Mutations in a minibinder against an HTH hxlR-type domain-containing protein

The target was an HTH hxlR-type domain-containing protein, with this sequence: MSTEPSPIYRADCPSRTILDQIADKWSMLILMVLDEPHRFNAIKRRLDGITQRVLTQTLRKLERNGMVTRTVIDGKILGVEYALTPLGQSLKAPFNALYDWTVENMEMILAYQSDYDSNDKSVIK

The starting minibinder, 94 residues long, had this sequence: SVSEAEARRLAREAERLVARMERAEPDGPEFRRLRNRLYRIFDLVADYLDRQGDPAADEVVNSFHGAVDNEGDPALALNFIERAARIALEELGQ

Predicted complex (target, then binder):
Amino acid sequence: MSTEPSPIYRADCPSRTILDQIADKWSMLILMVLDEPHRFNAIKRRLDGITQRVLTQTLRKLERNGMVTRTVIDGKILGVEYALTPLGQSLKAPFNALYDWTVENMEMILAYQSDYDSNDKSVIK
Amino acid sequence: SVSEAEARRLAREAERLVARMERAEPDGPEFRRLRNRLYRIFDLVADYLDRQGDPAADEVVNSFHGAVDNEGDPALALNFIERAARIALEELGQ
Repeated sequence: MSTEPSPIYRADCPSRTILDQIADKWSMLILMVLDEPHRFNAIKRRLDGITQRVLTQTLRKLERNGMVTRTVIDGKILGVEYALTPLGQSLKAPFNALYDWTVENMEMILAYQSDYDSNDKSVIK
Repeated sequence: SVSEAEARRLAREAERLVARMERAEPDGPEFRRLRNRLYRIFDLVADYLDRQGDPAADEVVNSFHGAVDNEGDPALALNFIERAARIALEELGQ
């Protein structure tokens, strides 16, 4: 039996591994875009600056982690639609809260960044 | 970015490559090489169509991404690729 509890933030902690898979900016934004089902290029057009490769990789990652489901439509027009699962939907509130926090604190964060960048030992621009 | 002439050539090439892909061993080396070459063609064709404001650009992207997303099912992936090639040829083959 282990003699002491491991730190909650160990590299092999399952929660940390899950964060690595779902807690990036494109994952957050994709969940926000999928307020309703969308086809691939509709998602891409709403996410300024995302490449097709990054969107593909991020959608696969979200599907693997149960946040997004895709439906192959094999009828008159063959197609694929992406939608949030119930689990993915439940993640929107935490992500929206984080996004809102960044908006609320943007001026303060930018001021800290400017001060840091002015430090000669760190970054000269 | 590709010219109109190059986009038309790529659309016709895609049709020929799909025919070869249909005859190749499913998920074999030739099938996979043709698939990857077709992905590059579709990317270039869709970019050209998008620059022209042609809504077919979205259908090419959606169709070829359907193949990317379904590579574990070679028959389904091929159906998506054939659709992307057909759309490209319909828009650019004349």

Nothing here rests on binding measurements; structures and outcomes alike were predicted.

We began with V61Q, in helix 3 of the binder. The starting design had no reliable placement on the target, so we could not say what the valine touched. Predicted binding was reduced. The mutant could not be placed either, which left no contacts to explain the result, and the start remained our best design so far, the incumbent.

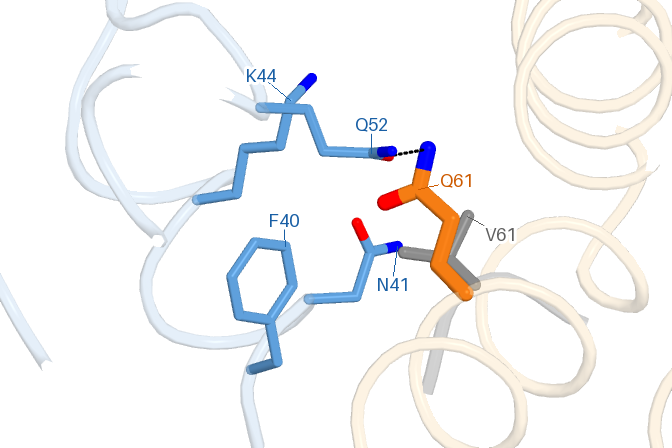
V61Q is shown with target F40, N41, K44 and Q52, with the old side chain in gray, the new one in orange and target residues in blue. Throughout, dashed lines are the polar contacts of just the one model drawn; the description keeps to bonds found in a majority of the models.

D50R reversed a charge in helix 2, where the aspartate's partners were likewise unknown. Computed binding went down. The arginine mutant had no dependable docking arrangement, so the cause stayed open.

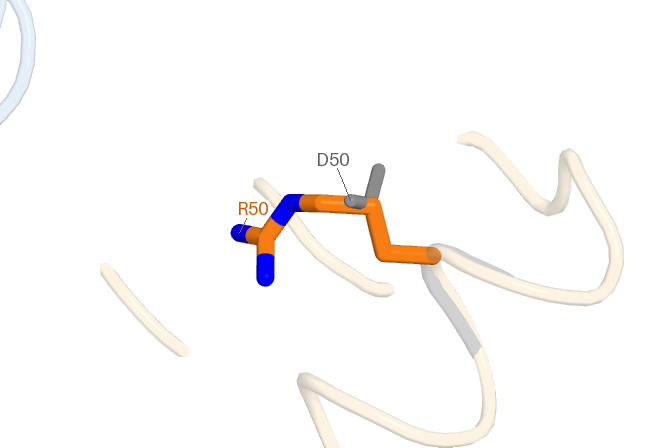
D50R is shown with the old binder laid onto the new pose and no target residue near enough to draw.

V61Y replaced the valine at 61, still without known contacts, with a large aromatic residue. This reduced predicted binding, and the complex remained uncertain. Neither glutamine nor tyrosine had matched the smaller valine, perhaps because space there was limited.

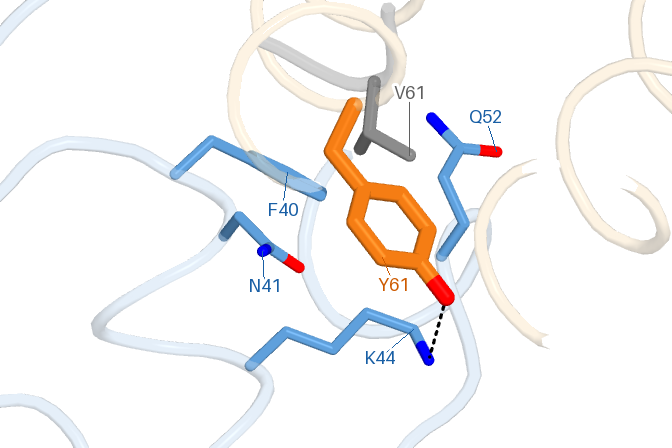
V61Y appears beside target F40, N41, K44 and Q52.

F64R exchanged a helix 3 phenylalanine, whose contacts could not be assigned, for arginine. Computed binding went up sharply, and the binder now took a well-defined position on the target. Yet R64 only grazed target Q52, hardly enough to explain the gain. Removing the phenylalanine may have mattered as much as adding the arginine. F64R became the incumbent and the background for the mutants that followed.

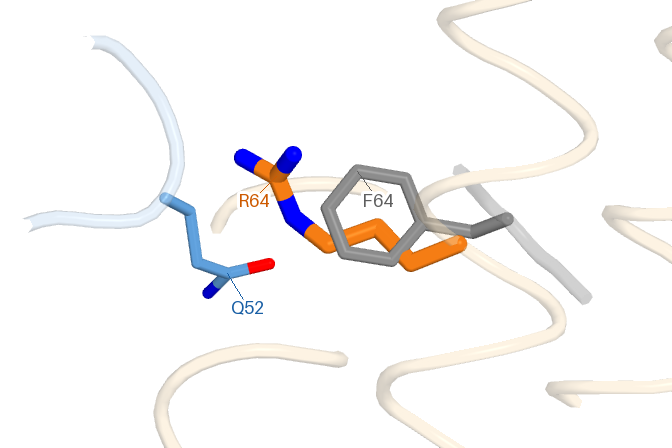
F64R is shown next to target Q52.

L76R put a charge into helix 4, replacing a leucine that had no consistent contact with the target. Predicted binding was greatly reduced, and the binder lost its defined position. No lost contact accounted for this, though the leucine may have supported the binder's own packing or sat where a charge was poorly tolerated.

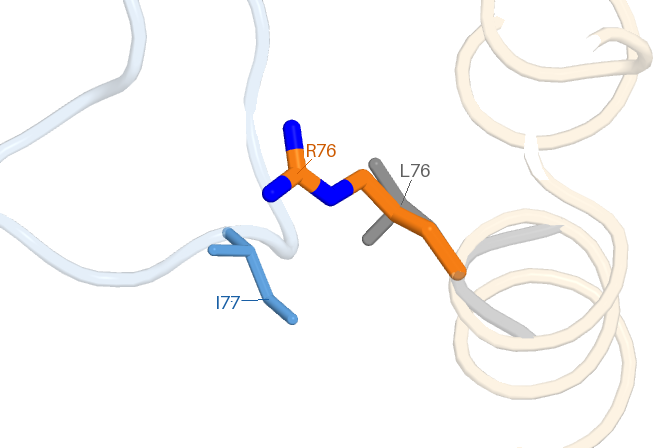
L76R, laid onto the incumbent's pose, is shown with target I77.

E59W changed a helix 3 glutamate that formed a salt bridge with target R39. Computed binding went down. The tryptophan lay against target R39 and I77, but the salt bridge was gone, and binder N62 no longer rested on R39. Binder R83 also ceased to sit near that like charge. Apparently neither this relief nor the new packing repaid the losses.

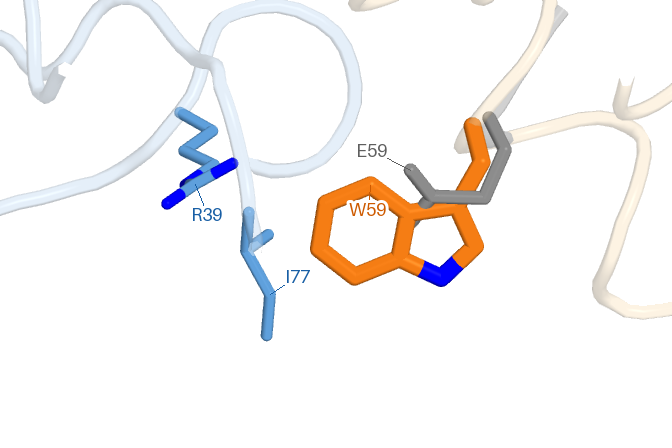
E59W is drawn with target R39 and I77.

N62T altered a helix 3 asparagine that rested against target R39 and hydrogen-bonded to the backbone of target N41. Predicted binding went down steeply, and no trustworthy complex emerged. Threonine can form hydrogen bonds too, but it is shorter and branches close to the main chain, so it probably could not reach the same partner.

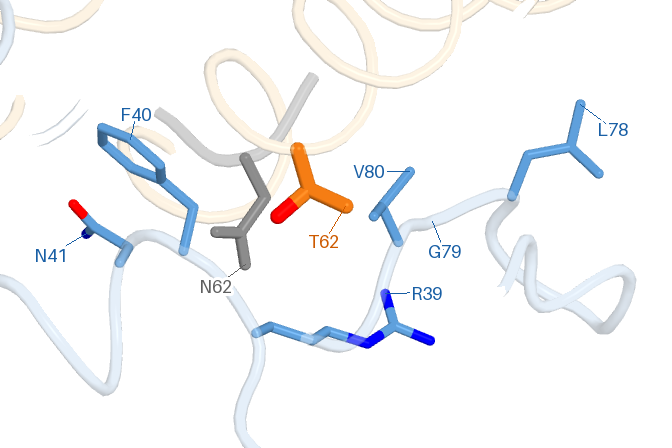
N62T appears among target R39, F40, N41, L78, G79 and V80.

F80D replaced a helix 4 phenylalanine that lay against target L78 and G79. The result was a large reduction in predicted binding, with no settled placement. A broad ring can cover such a nonpolar patch, whereas a small charged group prefers water, which likely explained the loss.

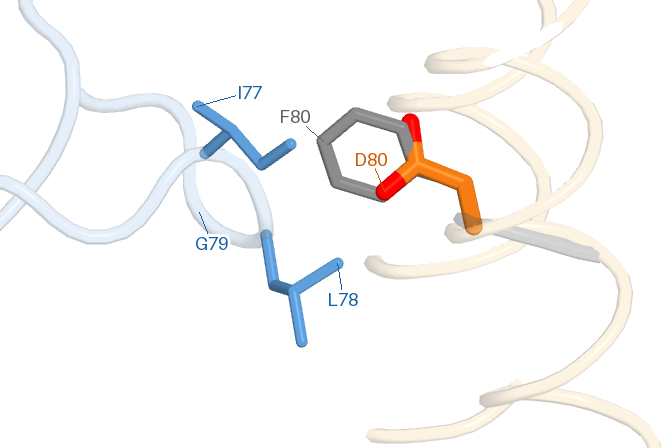
F80D is superimposed on the incumbent's pose near target I77, L78 and G79.

H65M changed a helix 3 histidine that nestled against target F40, T56 and Y82 and hydrogen-bonded to the latter two. Computed binding went far down, and the docking became uncertain. Methionine offered hydrophobic bulk without the ring or its nitrogens, suggesting that this site needed shape and polar bonding together.

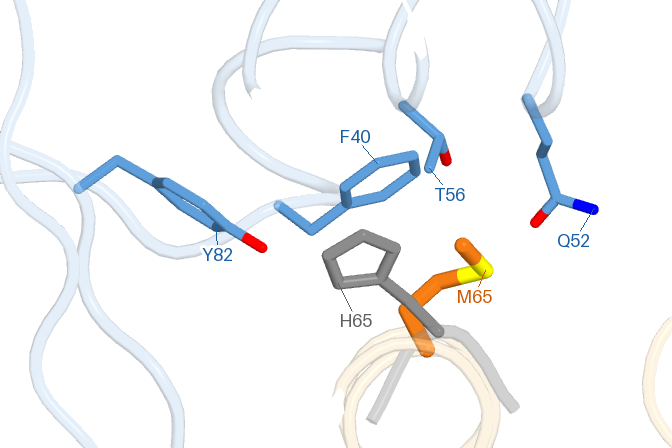
H65M is shown with target F40, Q52, T56 and Y82.

N62V returned to the asparagine that touched target R39 and bonded to the N41 backbone. Predicted binding was strongly reduced, and the mutant could not be reliably placed. Valine resembles threonine in shape but has no polar group, so its side chain could not supply that hydrogen bond, a plausible cause of the drop.

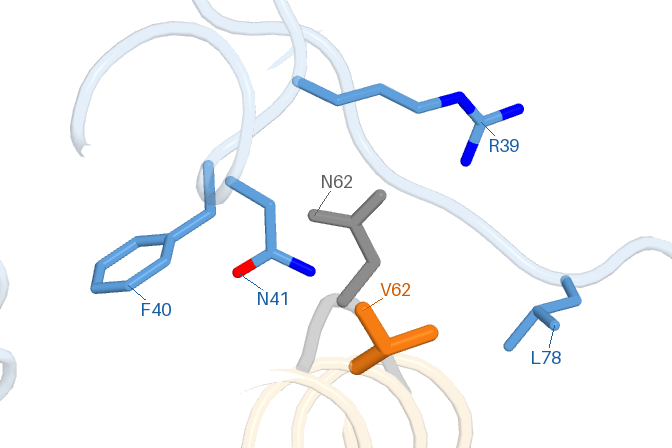
N62V is drawn beside target R39, F40, N41 and L78.

N70W enlarged a helix 3 asparagine that only brushed target R70. Computed binding went down. The tryptophan made contact with target R70 and V72, and the backbone of binder D69 gained a hydrogen bond to target R70. These additions did not explain the decline; a busier interface was not necessarily a better one.

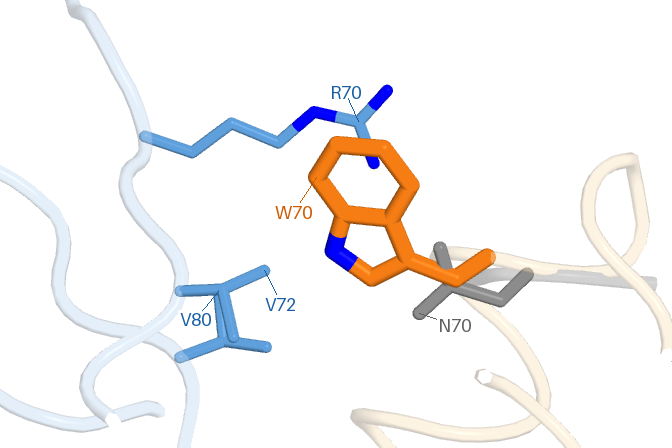
N70W appears with target R70, V72 and V80.

D50K reversed the charge of the helix 2 aspartate, which in this incumbent formed a salt bridge with target R45. Predicted binding was reduced by a wide margin, and the binding arrangement was no longer clear. Lysine presumably turned attraction into repulsion, a reading that also fitted D50R.

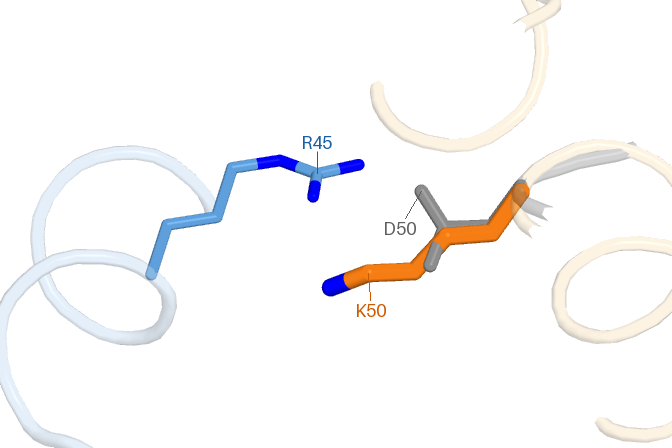
D50K, overlaid on the incumbent's pose, is shown with target R45.

N62H put a ring in place of the amide that met target R39 and the backbone of N41. Computed binding went down markedly, leaving no credible pose. Histidine can donate and accept hydrogen bonds, so polarity alone seemed insufficient without asparagine's size and geometry.

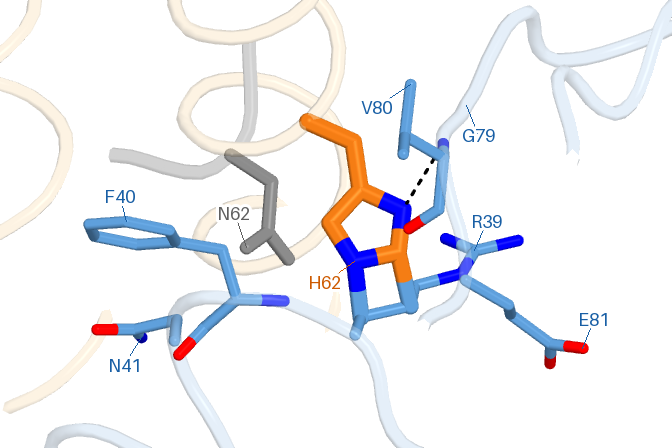
N62H is shown among target R39, F40, N41, G79, V80 and E81.

V68Q changed a helix 3 valine whose backbone hydrogen-bonded to target R60. Predicted binding was reduced. That bond survived, and binder D58 gained packing against target N41, while binder D69 traded its salt bridge with target R70 for a backbone hydrogen bond. With gains and losses mixed, the contacts gave no clear cause.

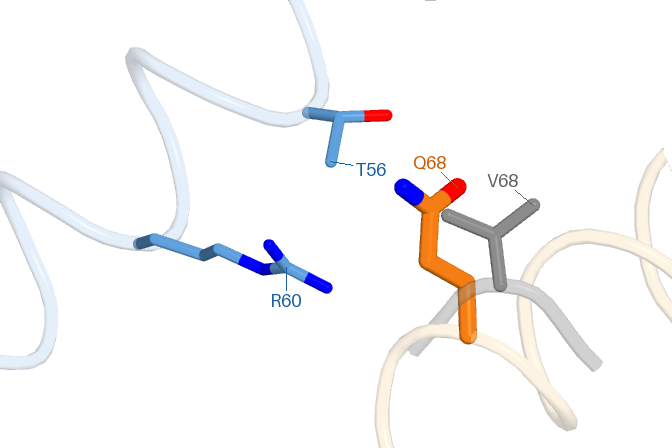
V68Q is drawn with target T56 and R60.

N62Y placed tyrosine where asparagine had engaged target R39 and the N41 backbone. Predicted binding was heavily reduced, and the binder's position was unresolved. Branched, nonpolar and aromatic replacements had now fared alike, which pointed to a precise fit between the asparagine amide and the target's main chain.

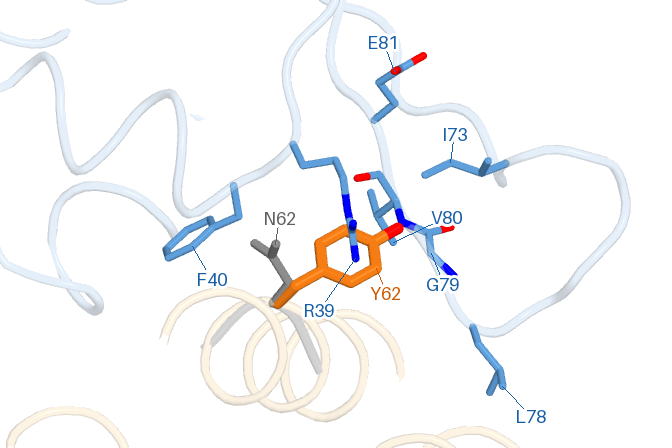
N62Y is laid onto the incumbent's pose, with target residues including R39, F40, L78 and V80.

D69M replaced a helix 3 aspartate that lay against target R70 and formed a salt bridge with it. Predicted binding was greatly improved. Methionine packed against both R60 and R70 of the target, its backbone hydrogen-bonded to R70, and binder D58 came to rest on target N41. Those last two contacts had also appeared with V68Q, without a net benefit, so the methionine's own packing was the likelier cause. Arginine has a long hydrocarbon stem, and a flexible nonpolar side chain can settle along it. F64R/D69M became the incumbent.

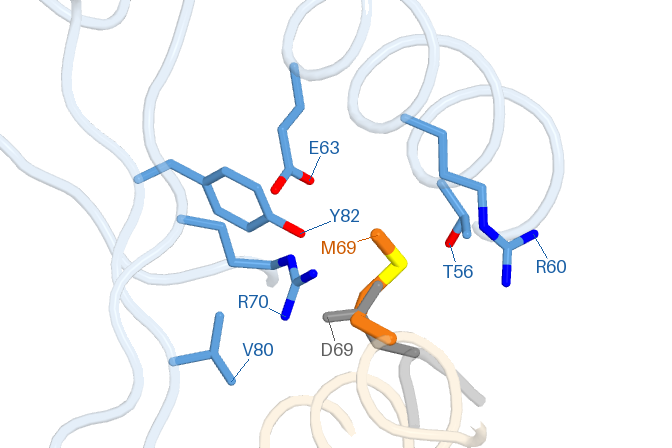
D69M appears with target T56, R60, E63, R70, V80 and Y82.

D50Q, made on that double mutant, neutralized the aspartate that paired with target R45. Computed binding went down substantially. Glutamine still hydrogen-bonded to R45, but the salt bridge was lost, as was a hydrogen bond from binder N62 to the backbone of target F40. Together with the arginine and lysine mutants, this suggested that position 50 needed the negative charge itself.

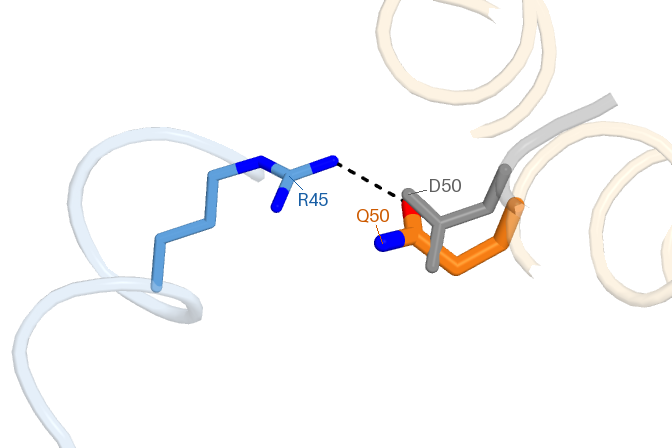
D50Q is shown beside target R45.

N79R lengthened a helix 4 residue that had made only glancing contact with target L78. Predicted binding was improved. The arginine lay along L78 and formed a salt bridge with target D74, so both its stem and its charged tip probably contributed. This mutation joined the incumbent.

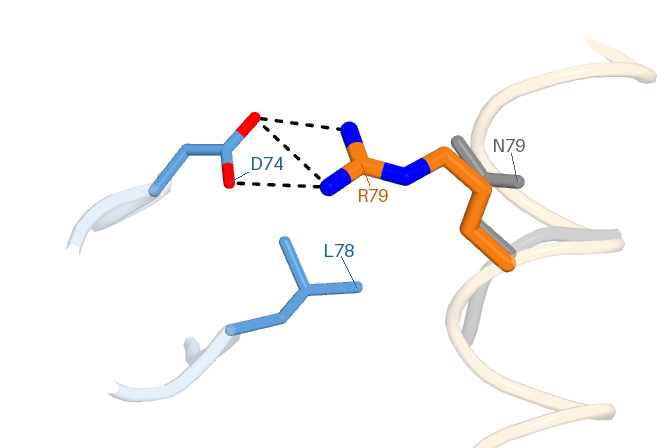
N79R is drawn with target D74 and L78.

The best design overall was F64R/D69M/N79R, with a confidently modelled interface and predicted binding greatly improved over the start. Its sequence was: SVSEAEARRLAREAERLVARMERAEPDGPEFRRLRNRLYRIFDLVADYLDRQGDPAADEVVNSRHGAVMNEGDPALALRFIERAARIALEELGQ

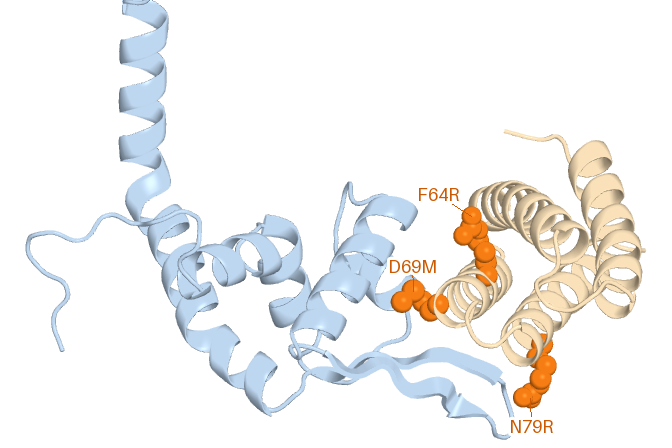
The whole complex is shown with the target in pale blue, the binder in pale orange and the F64R/D69M/N79R side chains as orange spheres.

So what did this target want from a binder? Along binder helix 3, the predictions favored asparagine at 62, bonding to the backbone of target F40 and N41, histidine at 65 against target F40, T56 and Y82, and methionine at 69 across target R60 and R70. Valine at 61 ended up against target F40 and N41, although its alternatives were tried only before a pose was established. Arginine was much preferred to phenylalanine at 64, for reasons the contacts did not reveal.

Around that center, the predictions favored acidic binder residues at 50 and 59, facing target R45 and R39 respectively. Binder D58 also paired with R45, and binder D43 hydrogen-bonded to target Q52, but neither was varied. On helix 4, the preference was for hydrophobic side chains at 76 and 80, which in the best design together covered target V72, L78, G79 and V80, and for arginine at 79, reaching target D74.

The changes to avoid, by these predictions, were removing the negative charge at binder position 50 or 59, putting a charge at 76 or 80, replacing N62 or H65, and introducing the larger side chains tried at 61, 68 and 70.